# Fitting a minibinder to a CesT family chaperone

A tryptophan on one of the target's strands was the most distinctive residue of this site, which also took in a neighboring, largely hydrophobic helix. The target was a Tir chaperone (CesT) family protein from Comamonadaceae, and the binder had 92 residues. Every structure and outcome here was predicted by computer, with no experimental check.

Target sequence: MRQLEQVLAEFGRDIGLQGLEPGASGDVQLRLASGALLGASMQGEEVVLHYAEPVQFDTARLVFKGMQRVAQSETAADPVQIGWRQTAQGEWLVAGTRLPLERLNAREVHRLGGHLQTWLAQLR

Starting binder: LEELIEEIEEVEEEEDEEDEEELKKKYKLLKKLIRLAFKRGLKSKDEEERDKLKELIYKLMKLIAKINKDKKISPSGFEYDFFDAFFKENNN

Co-folded model of the target and the binder:
């Protein structure tokens, strides 16, 4: 957990953001200027890096389309998984990817964060 | 499609508070139903059927979120644990 916080804090400073926020289940997250959330959590010995964007309409269609894309790209180098979340602020489409903890650093957060952002944008 | 709708209605009727083991079974069932609805939607050539299946998947995701909010069944904290169930079968 401390390593996740340190890496995300370093990434945040690199892009001019401050203030990591605790997530709903002990993950850490950054709130981006766009309103999107970039976060990380541990699952076993792997890190789950996730990127969430607000969704206001067409949620069922977008989720299904994401599930199709996930099924079609099982052998991709950085596999993406789709998720959905509801908070007090509304609904979110979530894209996530896993990596071993030893690969986690601010450069990888930048690369994979961009990957997840692009991945979600292509559903729209 | 009618069979999936009936299964979902049965799960919804079981909203009484249940012990942890029953909630884990319900969680696994909901994930299986999502997979089945998705597989049927991929094969369907009927746009109306596909639209209904998409809405059913969304409804199932909301049911999972309700369970997860109360009992923390999913370790990731997402209302639908990243779509691992669709890819791995054992969903850990």
């Amino acid at each position: 957990m401390r390593q996740l916080e340190q890496v995300l804090a370093e990434f945040g400073r690199d892009i001019g953001l401050q203030g990591l926020e605790p997530g709903a289940s002990g993950d850490v997250q950054l709130r981006l200027a766009s309103g999107a959330l970039l976060g990380a959590s541990m699952q076993g010995e792997e890190v789950v890096l996730h990127y969430a964007e607000p969704v206001q309409f067409d949620t069922a269609r977008l989720v299904f389309k994401g599930m199709q894309r996930v099924a079609q790209s099982e052998t991709a180098a950085d596999p993406v998984q789709i998720g959905w979340r509801q908070t007090a602020q509304g609904e979110w489409l979530v894209a996530g990817t896993r990596l071993p903890l030893e690969r986690l650093n601010a450069r990888e957060v930048h690369r994979l964060g961009g990957h997840l952002q692009t991945w979600l944008a292509q559903l729209r | 499609l009618e069979e999936l709708i009936e299964e979902i209605e049965e799960v919804e009727e079981e909203e009484d508070e249940e012990d942890e083991e029953e909630l884990k079974k319900k969680y696994k069932l909901l994930k299986k139903l999502i997979r089945l609805a998705f597989k049927r939607g991929l094969k369907s050539k009927d746009e109306e059927e596909r639209d209904k299946l998409k809405e059913l998947i969304y409804k199932l995701m909301k049911l999972i979120a309700k369970i997860n909010k109360d009992k923390k069944i999913s370790p990731s904290g997402f209302e639908y644990d990243f779509f691992d169930a669709f890819f791995k079968e054992n969903n850990n």

The binder's second and third helices lay against the target's Phe64, Met67 and that tryptophan, Trp84, while a loop ran along the strands. Each step was compared with the incumbent, the best design so far. Replacements were always in the binder, and the residues they touched were the target's.

Step 1. L42F and E55D changed a leucine resting on the target's Gln68 and a glutamate grazing Ala60. The predicted verdict on binding: much worsened. The variant had no reliable placement. A rigid ring may have crowded position 42, though the shorter acid could also have contributed.

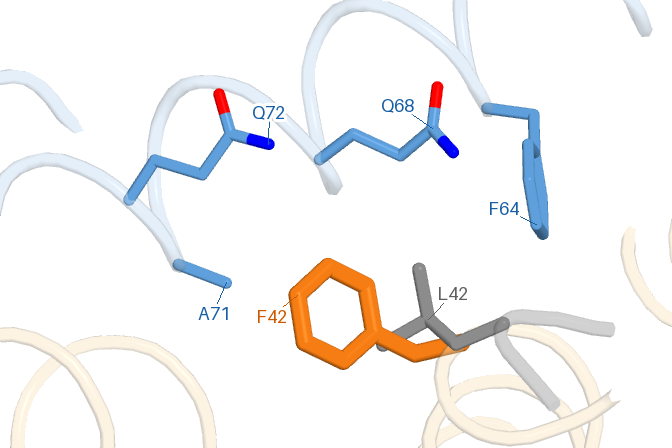
L42F beside the target's Phe64, Gln68, Ala71 and Gln72, with the old side chain gray, the new one orange and target residues blue. The close-ups each come from a single predicted structure, whose polar contacts are dashed; the discussion ignores those that don't recur across predictions.

Step 2. I34E and I57A replaced two isoleucines, the first brushing Met67 and the second lying against Phe64 and Met67. Predicted binding went sharply downward. No dependable complex emerged, plausibly because the pair removed hydrophobic bulk and put a charge near a greasy patch.

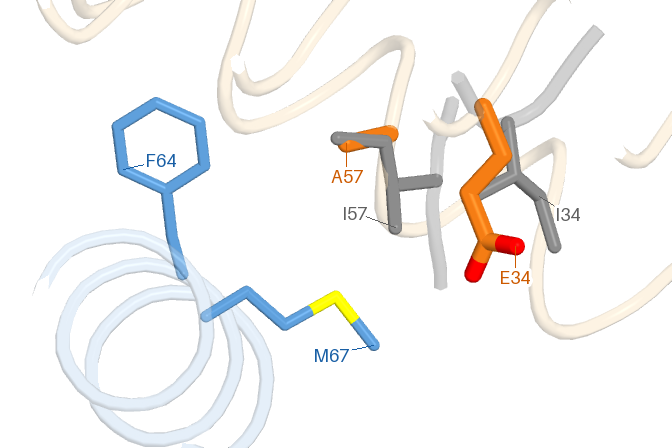
I57A and I34E near the target's Phe64 and Met67.

Step 3. L42I and I57V altered the binder's contact with Gln68 and its contact with Phe64 and Met67. This variant was predicted to bind far less strongly. Its position on the target was uncertain. Even conservative replacements change shape, and these may have spoiled a close fit.

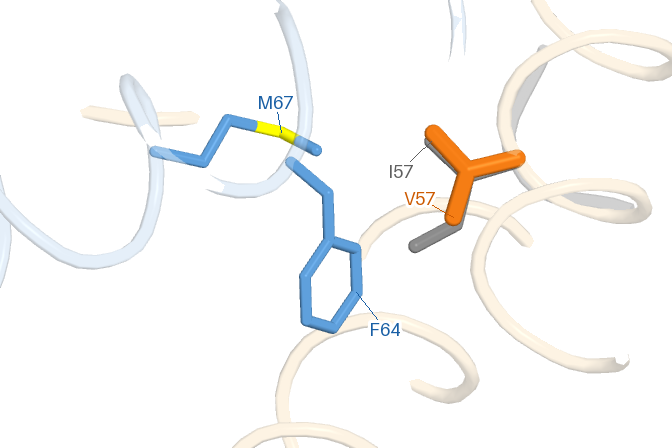
I57V beside the target's Phe64 and Met67.

Step 4. G77I and F82W enlarged two loop residues. Gly77 had skimmed the target's Ser25 and Arg85, and Phe82 its Ile82 and Gly83. In the model, the pair appeared to compromise binding severely. With no trustworthy pose, neither could be singled out, although branched isoleucine restricts a backbone that glycine leaves free.

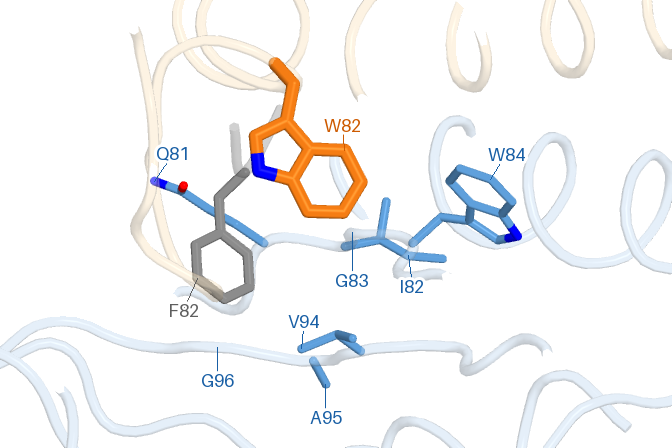
F82W overlaid on the earlier design's pose, near the target's Ile82, Gly83 and Val94.

Step 5. Y58L, G77P and D81V came together. Tyr58 had touched Thr59, Ala60 and Trp84 and hydrogen-bonded to Glu91, while Gly77 lay lightly by Ser25 and Arg85, and Asp81 by Gln43. The trio was a predicted gain for binding and became the incumbent. The pose shifted, with Leu58 keeping all the tyrosine's partners except Glu91. Pro77 met Ser41, Met42 and Gln43, and Val81 grazed the Trp84 strand. A stiffer, less charged loop may have helped.

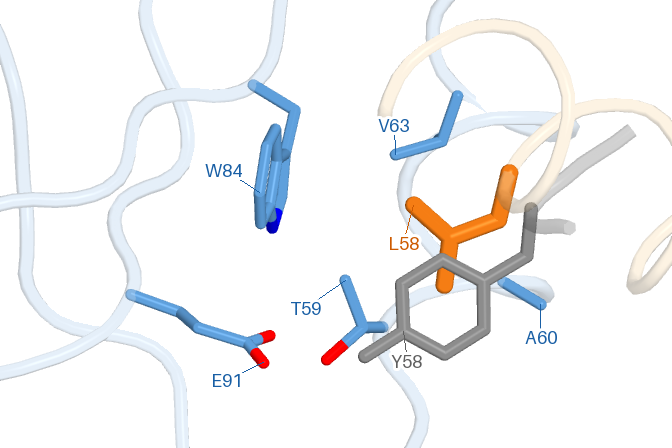
Y58L among the target's Thr59, Ala60, Trp84 and Glu91.

Step 6. F38M and F87R removed two rings, one spanning Phe64, Met67, Gln68 and Ala71, the other just reaching Glu74 and Gln81. The computed verdict on binding: much worsened. Met38 lost Ala71, and Arg87 only brushed Glu74. Flexible methionine may have covered the target's helix less well than a flat ring.

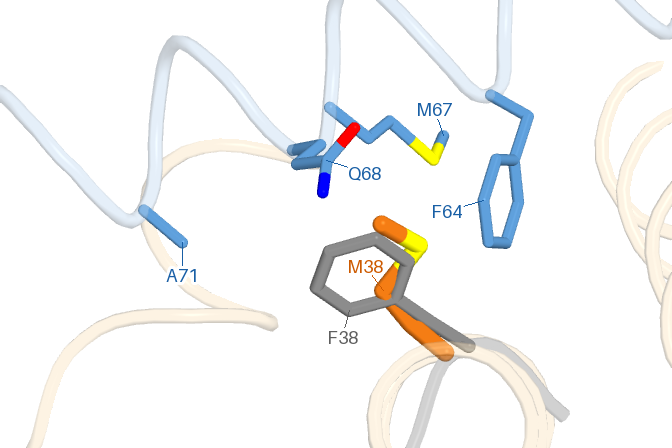
F38M against the target's Phe64, Met67, Gln68 and Ala71.

Step 7. P77A and F86Y changed the proline beside Ser41, Met42 and Gln43 and a phenylalanine touching Ala71. Predicted binding moved in neither direction to speak of, and the incumbent stayed. Ala77 made only faint contacts and Tyr86 no lasting ones, suggesting that the lost packing had mattered little.

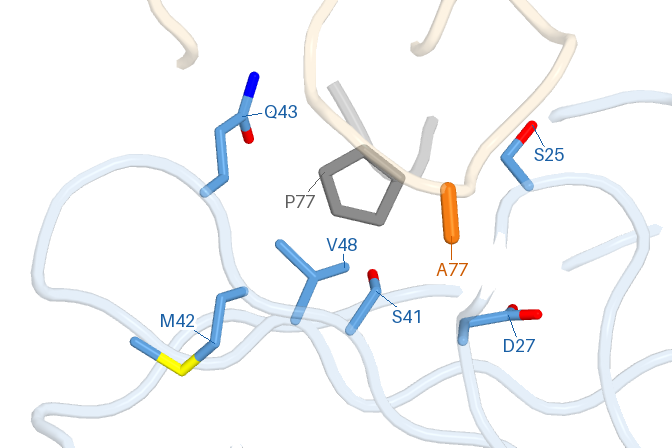
P77A near the target's Ser25, Ser41, Met42 and Gln43.

Step 8. Y80I and F82W replaced a tyrosine leaning on Arg85 and the phenylalanine skimming the target's Ile82 and Gly83. The variant was predicted to bind more strongly, and it took over as incumbent. Ile80 reached His50, Arg85 and Val94, while Trp82 spread across His50, Gln81 to Gly83, and Val94 to Gly96. Glycines lack side chains, which probably left room for the broad indole ring. F82W had also appeared in step 4, so its companions evidently mattered.

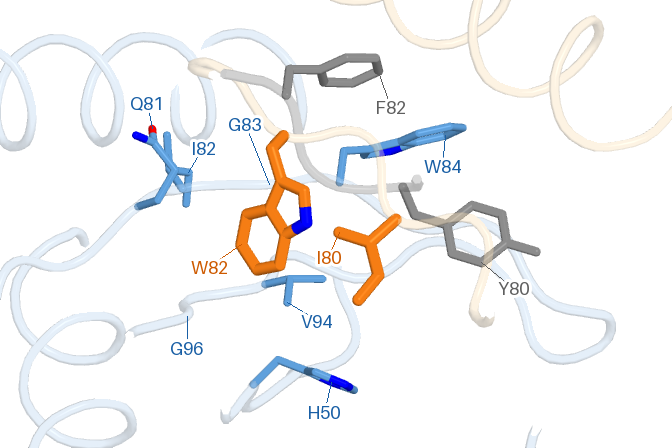
F82W and Y80I by the target's His50, Ile82, Gly83, Val94 and Gly96.

Step 9. I57K and F78M changed the isoleucine on Phe64 and Met67 and a loop phenylalanine set among Gly23, Asp27, Val28, Gln29, His50 and Arg85. In the prediction, they appeared to compromise binding badly. No convincing pose was found. A charge on the hydrophobic helix was a plausible cause, as was the missing ring.

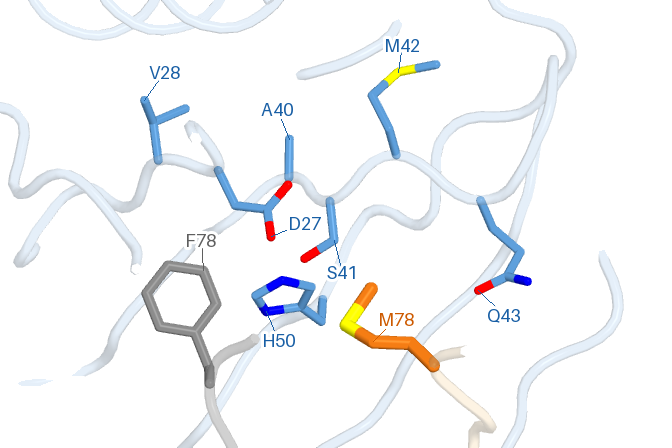
F78M overlaid on the earlier design's pose, near the target's Asp27, Val28 and His50.

Step 10. K54M and E79N removed two charges. Lys54 had lain on Ala60 and Phe64, and Glu79 had brushed Trp84, Arg85 and Gln86. The pair was a modelled gain for binding and was carried forward. Met54 added contact with Arg61, while Asn79 stayed peripheral. Methionine perhaps preserved lysine's greasy reach without putting a positive charge near the target's arginine.

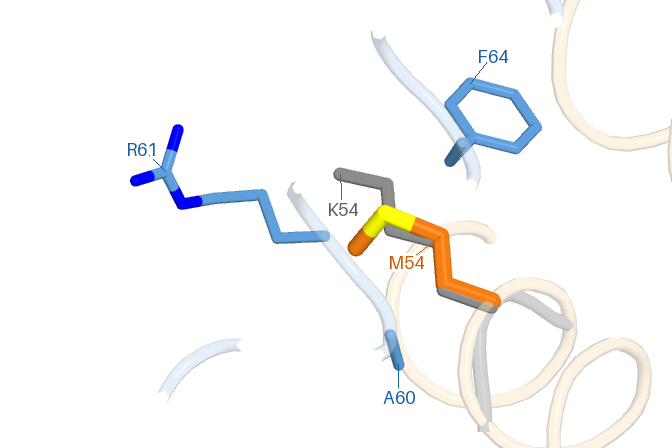
K54M beside the target's Ala60, Arg61 and Phe64.

Step 11. M54W and F78Y enlarged the methionine on Ala60, Arg61 and Phe64 and the ring between Asp27 and Arg85. The predicted verdict on binding: worsened. Trp54 found no new partners. Tyr78 hydrogen-bonded to the backbone of Asp27 and Val28 but no longer packed against Gly23 or Val28. The contacts left the decline largely unexplained.

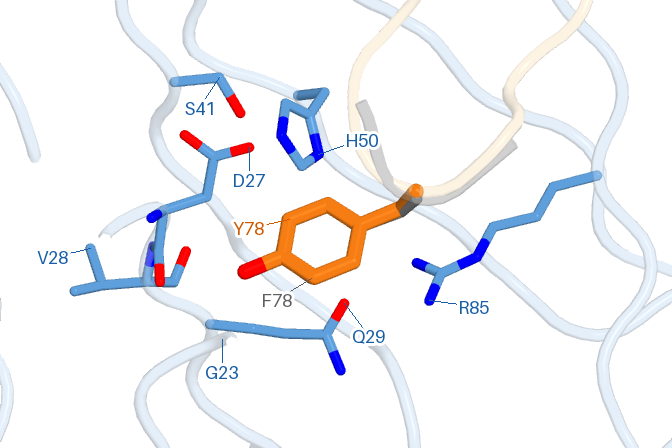
F78Y among the target's Asp27, Val28, Gln29, His50 and Arg85.

Step 12. L42K and L58T made two leucines polar, one now touching Phe64 and Gln68, the other Thr59, Ala60 and Trp84. Computed binding headed steeply downward. Lys42 merely grazed Ala71 and Thr58 Ala60, while the binder's Ile57 came away from Phe64 and Met67. The hydrophobic contact between the helices seemed to have loosened.

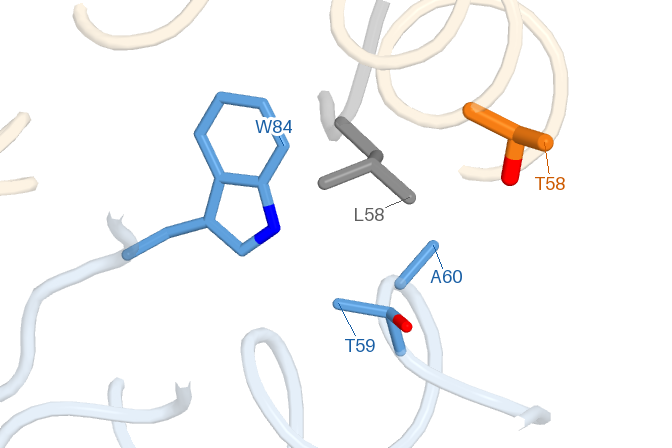
L58T near the target's Thr59, Ala60 and Trp84.

Step 13. I34G and I57Y returned to the isoleucine at the fringe of Met67 and the one on Phe64 and Met67. This variant was expected to bind much less strongly. Gly34 made no lasting contact, Tyr57 traded Phe64 for Val63, and the binder's Leu58 left Trp84. The ring may have disturbed the fit, and glycine may have weakened the binder's second helix.

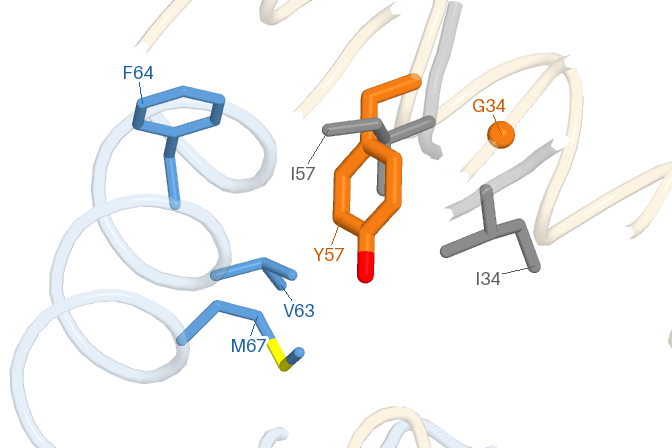
I57Y and I34G near the target's Val63, Phe64 and Met67.

Step 14. E20D, Y27K and A85P changed two helix residues with no persistent target contact and an alanine brushing Arg98. In the model, they appeared neutral for binding and were not kept. None of the new residues touched the target steadily, which likely explained the tolerance.

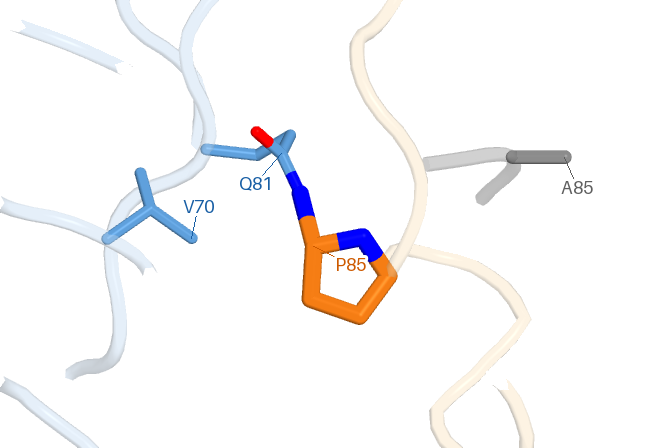
A85P near the target's Val70 and Gln81, with the old binder overlaid on the new pose.

Step 15. L42S, E55Q and F78R replaced the leucine on Phe64 and Gln68, a glutamate on Ala60, and the ring between Asp27 and Arg85. The set was predicted to be about binding-neutral, leaving the incumbent in place. Ser42 and Gln55 kept only light contacts. Arg78 formed a salt bridge with Asp27 and a hydrogen bond to the Glu21 backbone, perhaps offsetting the lost packing and the like charge of nearby Arg85.

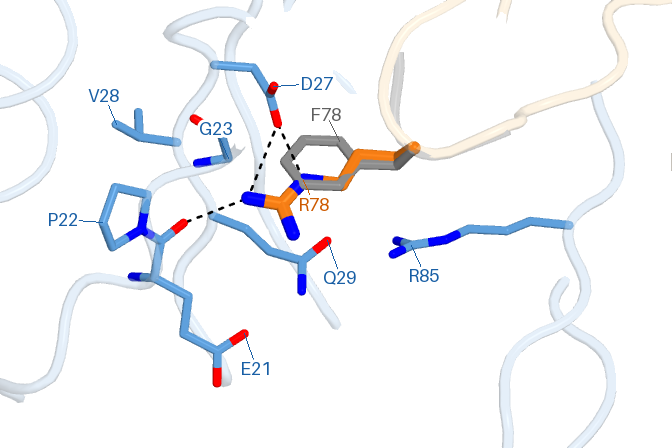
F78R among the target's Glu21, Asp27, Gln29 and Arg85.

Step 16. F38V, K62E and F78I changed the ring spanning the Phe64 helix, a lysine that lay on Trp84 and paired with Glu91, and the loop ring by His50 and Arg85. The modelled verdict on binding: much worsened. The pose moved, Val38 kept only Met67, and Glu62 lost steady contact. Ile78 lacked His50 and the backbone hydrogen bond to Arg85. Smaller side chains and repulsion from Glu91 could each have contributed.

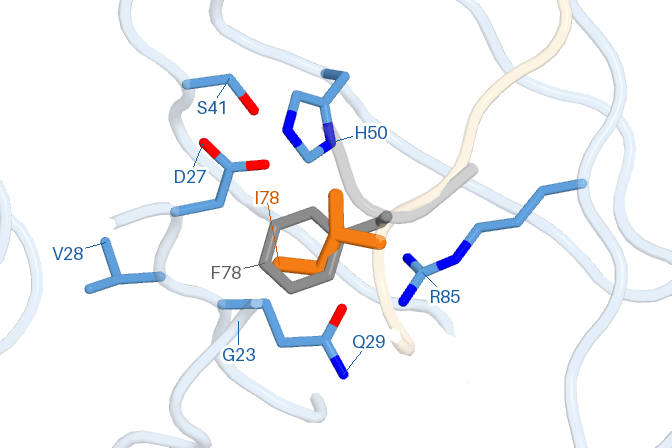
F78I near the target's Asp27, Val28, Gln29 and Arg85.

Step 17. E47P and P77G changed a glutamate with no regular target contact and the proline, by then against Asp27 and Ser41. Predicted binding showed no clear direction, so the incumbent remained. Pro47 stayed off the interface, and Gly77 made a backbone hydrogen bond to Asp27 that may have compensated for the proline's packing.

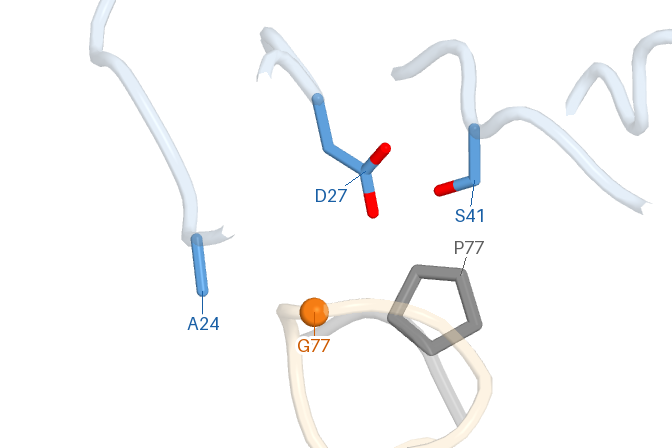
P77G beside the target's Ala24, Asp27 and Ser41.

The best design came from step 10 and carried K54M, Y58L, G77P, E79N, Y80I, D81V and F82W. It was predicted to bind far better than the start, with a confidently modelled interface.

Final binder: LEELIEEIEEVEEEEDEEDEEELKKKYKLLKKLIRLAFKRGLKSKDEEERDKLMELILKLMKLIAKINKDKKISPSPFNIVWFDAFFKENNN

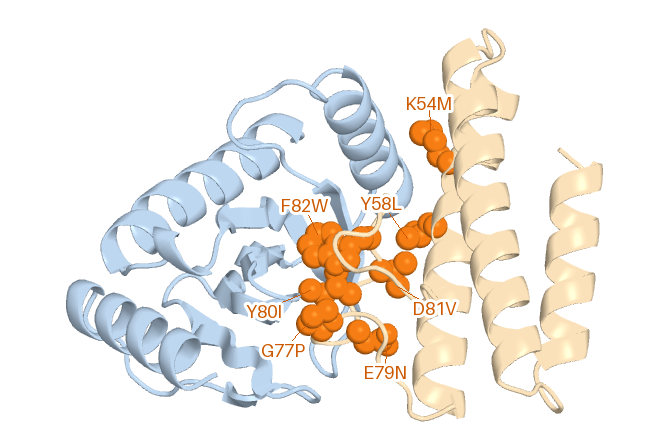
The final complex, with the target pale blue, the binder pale orange and side chains that differ from the start as orange spheres.

Because replacements always came in groups, the lessons for single positions remained inferences. Against the target's Ala60, Phe64, Met67 and Trp84, the predictions favored hydrophobic binder residues: Phe38, Met54, Ile57, Leu58 and Met61, with Lys62 reaching Glu91. Along the strands, they favored Ile80 and a broad Trp82 over the target's Gly83 and Gly96, with the binder's Val81 and Phe83 making backbone hydrogen bonds. Position 78 suited phenylalanine, or possibly arginine paired with the target's Asp27, and position 77 accepted proline, alanine or glycine.

The predictions argued against replacing the binder's Ile57 or Phe38, since every variant that did so fared far worse. They also discouraged a short polar residue at 58, an acid at 62 and isoleucine at 77.